Tuning a nanobody against a bacterial acylphosphatase

The target is an acylphosphatase from Sphingomonadales, a small enzyme that hydrolyzes acyl phosphates. The site of interest covers parts of two helices and an adjoining loop, and the binder is a 118-residue nanobody.

Target sequence: MVTQRILVSGRVQGVGFRDWVVRTAQRSGLTGWVRNVKDGRVEILVSGEDETVAKLVEGCHEGSPLARVEHVEAFSAEGEKQAKGFTKRFTA

Starting nanobody: QVQLVESGGGLVQPGGSLRLSCVASGFTDTTGIMNWFRQAPGKEREFVAGVESGGGITYYADSVKGRFTVSRDDAKNTVYLQMNSLKPEDTGVYYCKRYDRERRRDLWGQGTQVTVSS

Backbone model:
């Protein structure tokens, strides 16, 4: 079980990327949330099995069909509160 | 070796229909989105349609919504594009595209020509 924070840069807002993250995470049994950031990035907090979380990080390089992902950064996020599902949150 | 091979292109009259196929082979990860793009002469490639693994989630460019249907058969690693009510502006080379996660880059097929001419 790991918890990671992921920051995704590029043309990633308004292109179905967050919906793709939610579906992919729910389908994979991952928990956490995804939100837009005012600087144009997308932020993800995700918890689950190590390999499954790694697959989500790798999948963020692909994203939704209209996303143009430039950069994906992933950080350990130990001590973050565990969520029961995976949802979108308000823009921060 | 990884490969995407399109087929089904041709010449049709406006209002006609075509069905394109793209067979993917050699991929170790079969869960990626399978996509169709097209390129008209003198223009950049543009997104047409895409479908997620399992076939339940689809994406369409506004210019083709209601006329084109994308689907996939995961057992055959094949994506289809049913094109109805074709217009001259649909003319172009249609490419199958998939993200290669191993190499972190897009993989494109060689394309199949679609020509809609009165």
């Amino acid at each position: 079980m790991v918890t990671q924070r992921i920051l995704v840069s590029g043309r990633v807002q308004g292109v179905g990327f967050r919906d793709w993250v939610v579906r992919t995470a729910q389908r994979s049994g991952l928990t956490g949330w995804v939100r837009n950031v005012k600087d144009g990035r997308v932020e993800i907090l995700v918890s689950g099995e190590d390999e499954t979380v790694a697959k989500l990080v790798e999948g963020c390089h692909e994203g939704s069909p209209l996303a143009r992902v430039e950069h994906v950064e992933a950080f350990s996020a130990e001590g973050e509160k565990q969520a029961k599902g995976f949802t979108k949150r308000f823009t921060a | 070796q990884v490969q995407l091979v399109e087929s089904g292109g041709g010449l049709v009259q406006p209002g006609g229909s075509l069905r394109l196929s793209c067979v993917a082979s050699g991929f170790t990860d079969t869960t990626g989105i399978m996509n169709w793009f097209r390129q008209a002469p003198g223009k950049e490639r543009e997104f047409v349609a895409g479908v997620e693994s399992g076939g339940g989630i689809t994406y369409y460019a506004d210019s083709v919504k209601g006329r084109f249907t994308v689907s996939r058969d995961d057992a055959k690693n094949t994506v289809y594009l049913q094109m109805n009510s074709l217009k001259p502006e649909d003319t172009g080379v249609y490419y199958c595209k998939r993200y290669d996660r191993e190499r972190r880059r897009d993989l494109w097929g060689q394309g199949t020509q679609v020509t809609v001419s009165s």

All structures and binding outcomes here come from computed models of the complex, with nothing measured. Residues are numbered sequentially along each chain, without an antibody numbering scheme.

On the target, one helix presents W20, R23, T24 and R27, the other presents E58, H61 and E62, and the loop continues through G63, S64, P65 and L66. The nanobody starts with CDR2 facing the arginines, CDR3 facing the acidic helix, and CDR1 and the framework against the loop. Each round mutates the parent sequence, meaning the best design so far, and only an improvement replaces it.

Round 1 tries Y99S in CDR3, where the tyrosine rests against the target's H61 and E62. The predicted interface is far worse than the parent's. The model cannot place the variant with confidence, probably because serine is too small to replace the ring's packing surface.

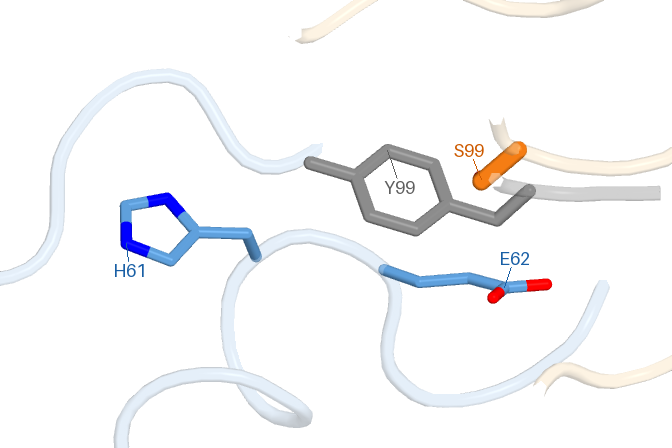
Y99S beside target H61 and E62, with the old side chain in gray, the new one in orange and target residues in blue. The close-ups each come from a single predicted structure, whose polar contacts are dashed; the text counts only contacts that most of the models share.

Round 2 combines I33Y in CDR1 with I57Q in CDR2. I33 lies against target S64 and P65 and hydrogen bonds to E62 through its backbone, while I57 touches target R23. In predicted binding, the variant falls far below the parent. No reliable complex emerges, and either mutation could be responsible.

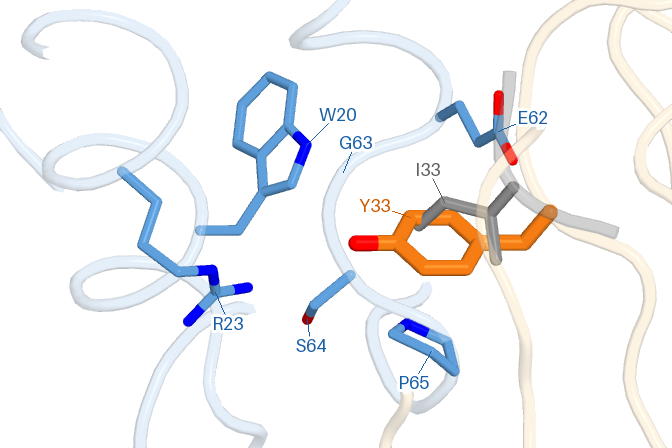
I33Y with target W20, R23 and E62 through P65.

Round 3 changes that same loop-facing isoleucine alone, with I33H. The complex is predicted to be less stable. Histidine touches target E62, S64 and P65 and hydrogen bonds to the backbone of G63, but the bond to E62 is gone. That appears to be a poor trade.

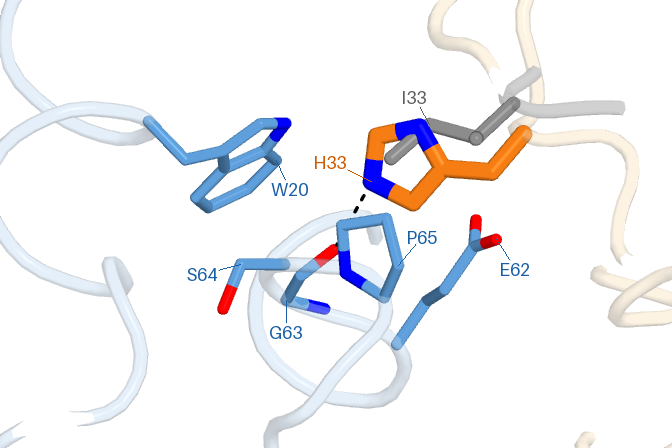
I33H with target W20 and E62 through P65.

Round 4 makes E52Q in CDR2, where the glutamate forms salt bridges with target R23 and R27. The modelled interface is far better, and this variant becomes the parent sequence. Q52 gives up both bridges and hydrogen bonds to target T24. Elsewhere, framework F37 now meets target L66, I57 reaches target R27, and the backbone of T58 bonds to target R23, which loses its hydrogen bond with the binder's Y59. The neutral amide may let the nanobody settle into a fit whose broader contacts outweigh the charge pairs.

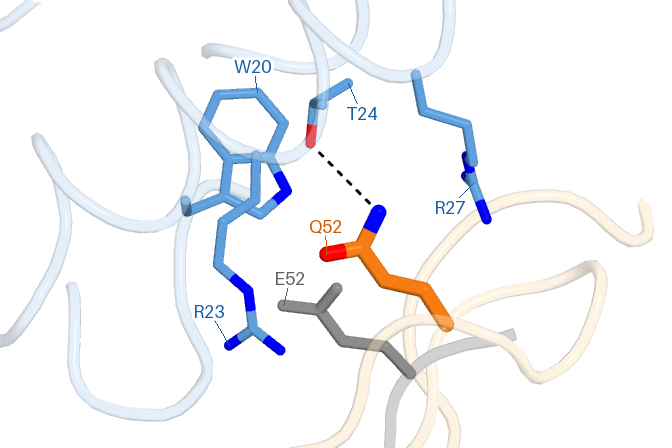
E52Q among target W20, R23, T24 and R27.

Round 5 pairs G54E and Y59V in CDR2. G54 only grazes target R27, while Y59 sits against target P65. Predicted binding is far poorer than the parent's. With no dependable pose to inspect, the effects of the two mutations remain tangled.

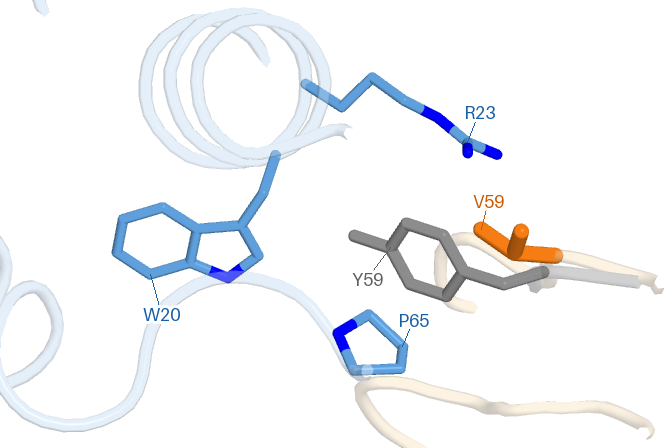
Y59V overlaid on the parent's pose, with target W20, R23 and P65.

Round 6 introduces G32E in CDR1 along with Y99G. G32 lightly brushes target E62, and Y99 covers target H61 and E62. The complex is expected to be much less stable, and its arrangement is uncertain. Losing the ring is a plausible cause, though a new negative charge near E62 could also hurt.

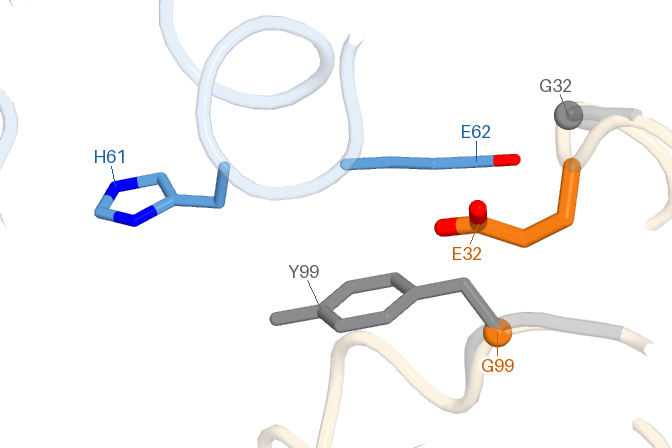
G32E and Y99G overlaid on the parent's pose, with target H61 and E62.

Round 7 takes Y59V by itself, replacing the tyrosine that lies against target P65. The computed interface is far worse, with no trustworthy placement, so this mutation is enough to account for round 5. Aromatic rings often pack well against proline, and valine probably lacks the reach.

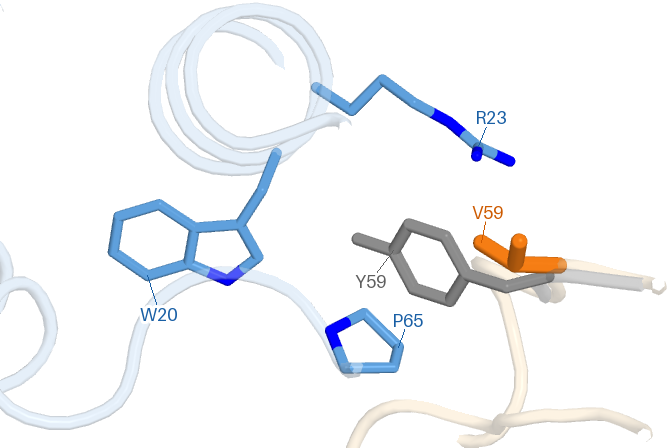
Y59V laid onto the parent's pose near target W20, R23 and P65.

Round 8 tests S53N in CDR2, where the serine's backbone hydrogen bonds to target R27. The variant is predicted to bind less well than the parent. Asparagine keeps the same bond, so the contacts do not explain the drop.

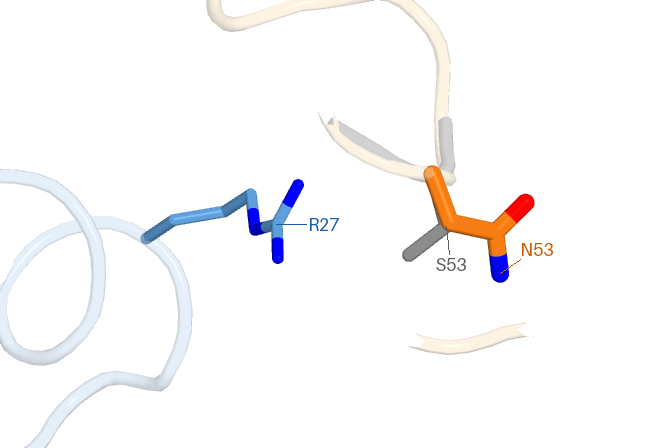
S53N next to target R27.

Round 9 makes Y59I, again at the tyrosine beside target P65. The modelled complex is much less stable and has no convincing pose. Isoleucine is hydrophobic and larger than valine, which suggests that greasiness is not enough and the ring's flat shape or length matters.

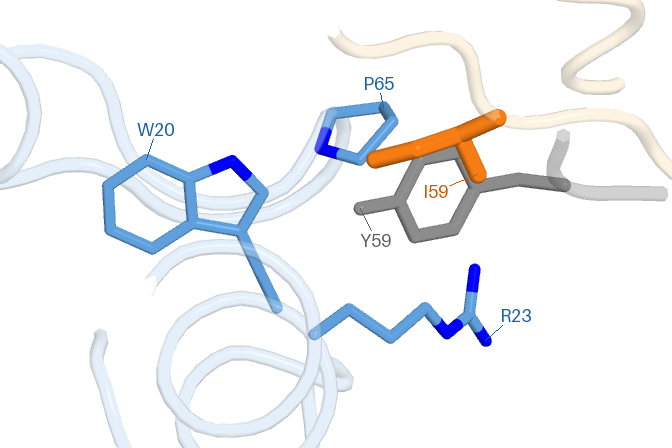
Y59I with target W20, R23 and P65.

Round 10 combines I57H and Y99K. I57 lies along target R23 and R27, and Y99 against target H61 and E62. The predicted interface is far worse than the parent's, and the nanobody's position is unresolved. Lysine might seem a match for the acidic helix, but any attraction apparently fails to offset the two replacements.

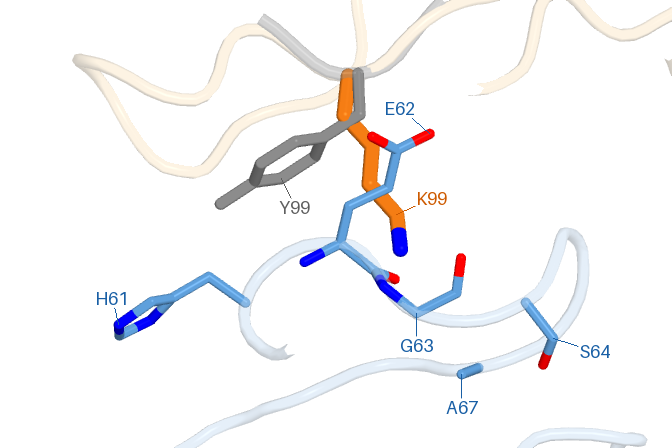
Y99K overlaid on the parent's pose, with target H61 through S64 and A67.

Round 11 pairs I33L with the reversion Q52E. I33 contacts target E62, S64 and P65, and Q52 bonds to target T24. Predicted binding falls well short of the parent's, a large loss. Leucine keeps the isoleucine's contacts, E52 regains its salt bridges, and Y59 again bonds to target R23. Meanwhile F37 leaves target L66, and both S53 and I57 lose target R27. This undoes much of round 4 and points to the glutamate, although I33L may contribute.

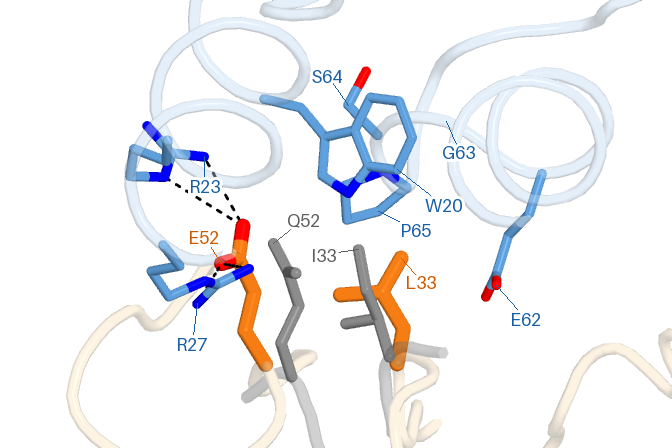
I33L and Q52E with target W20, R23, R27 and E62 through P65.

Round 12 brings S53T, at the backbone contact with target R27, and Y99V, at the ring against target H61 and E62. The complex is predicted to be far less stable, with no reliable geometry. Round 1 makes the lost tyrosine a suspect, but the threonine cannot be cleared.

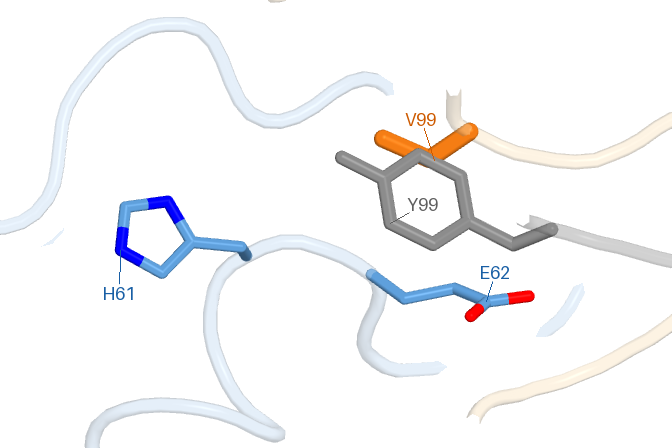
Y99V beside target H61 and E62.

Round 13 joins N35T in CDR1 to S53T. N35 makes only glancing contact with target P65, while S53 bonds to target R27. The computed interface is far worse, and the model finds no firm placement. Threonine's branch near the backbone might disturb the local shape at either position, but neither is tested alone.

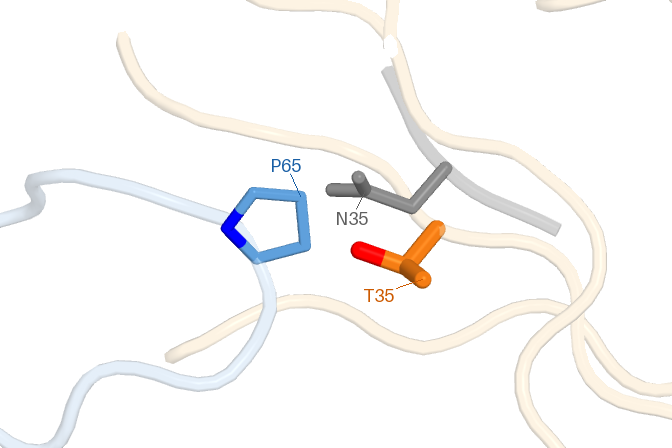
N35T near target P65.

Round 14 tries Q52I and Y59N, changing the partners of target T24 and P65 respectively. The variant is expected to bind far more weakly than the parent, and its pose is uncertain. Isoleucine cannot make the amide's hydrogen bond and asparagine has no ring, so both may carry a cost.

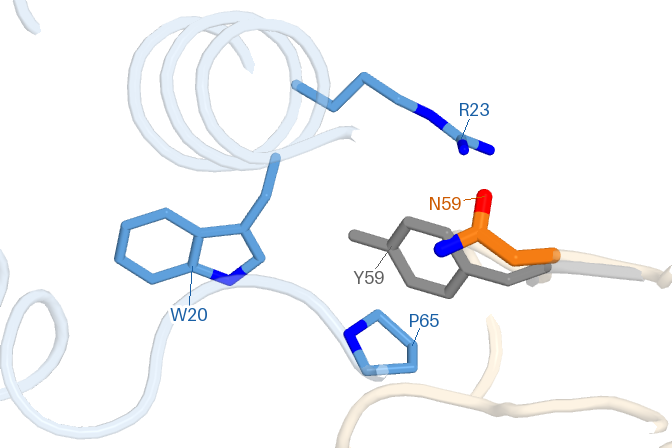
Y59N overlaid on the parent's pose, with target W20, R23 and P65.

Round 15 makes Y99G alone, at the contact with target H61 and E62. The predicted complex is much less stable and cannot be confidently arranged. Removing this side chain is thus enough for a loss like that of round 6, leaving the effect of G32E unknown.

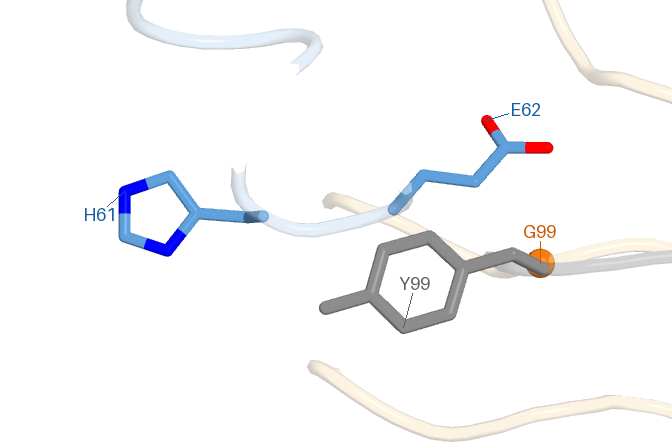
Y99G laid onto the parent's pose beside target H61 and E62.

Round 16 combines S53D and T58Q in CDR2, where the backbones bond to target R27 and R23 respectively. The modelled interface is better, and both mutations join the parent sequence. The two backbone bonds persist, and D53 adds a salt bridge to R27. That charge is a likely reason, since the similarly shaped but neutral asparagine did worse in round 8, though T58Q may share the credit.

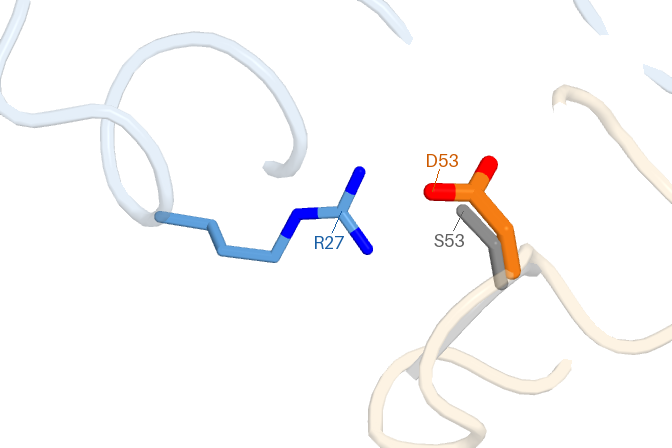
S53D next to target R27.

Round 17 tests Y99E. In this parent the tyrosine rests on target H61 and E62 and also hydrogen bonds to the H61 backbone. Predicted binding is far below the parent's, with no dependable pose. Glutamate probably both forfeits the ring's packing and repels E62.

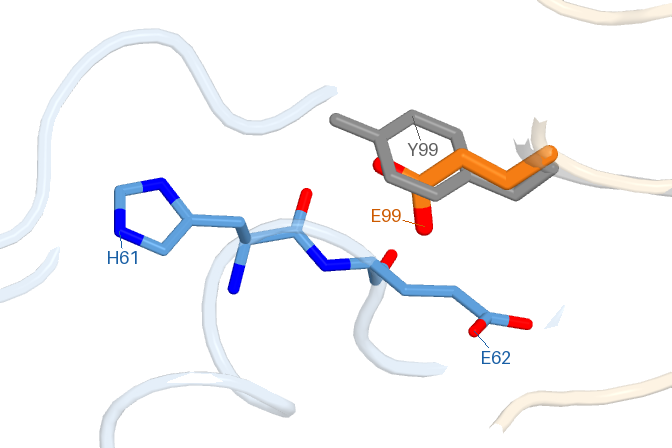
Y99E overlaid on the parent's pose, with target H61 and E62.

The best design overall is the one from round 16, carrying E52Q, S53D and T58Q. Its interface is confidently modelled and predicted to be far better than the starting one.

Final nanobody: QVQLVESGGGLVQPGGSLRLSCVASGFTDTTGIMNWFRQAPGKEREFVAGVQDGGGIQYYADSVKGRFTVSRDDAKNTVYLQMNSLKPEDTGVYYCKRYDRERRRDLWGQGTQVTVSS

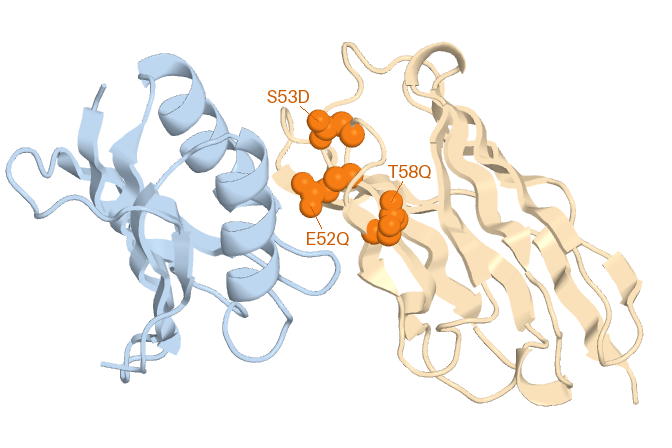
The final complex, with the target in pale blue, the nanobody in pale orange and the side chains that differ from the start as orange spheres.

For this target, the predictions favor a binder that keeps two tyrosines: Y99 against target H61 and E62, and Y59 against target P65. Every variant that replaces either fares far worse, although other aromatics are untested. Around the target's loop, the binder supplies hydrophobic packing from I33, F37 and F47, with isoleucine preferred over histidine at 33. Its R101 and R104 pair with target E62 and E58, but neither is probed by mutation.

Opposite the target's arginines, the predictions favor neutral glutamine at 52 to bond with target T24, and aspartate at 53, tested together with Q58, to pair with target R27. I57 and the backbone at 58 complete that patch. The choices to avoid are small, aliphatic or charged replacements for the tyrosines, asparagine at 53, and glutamate at 52, where salt bridges seem to come at the expense of the wider fit.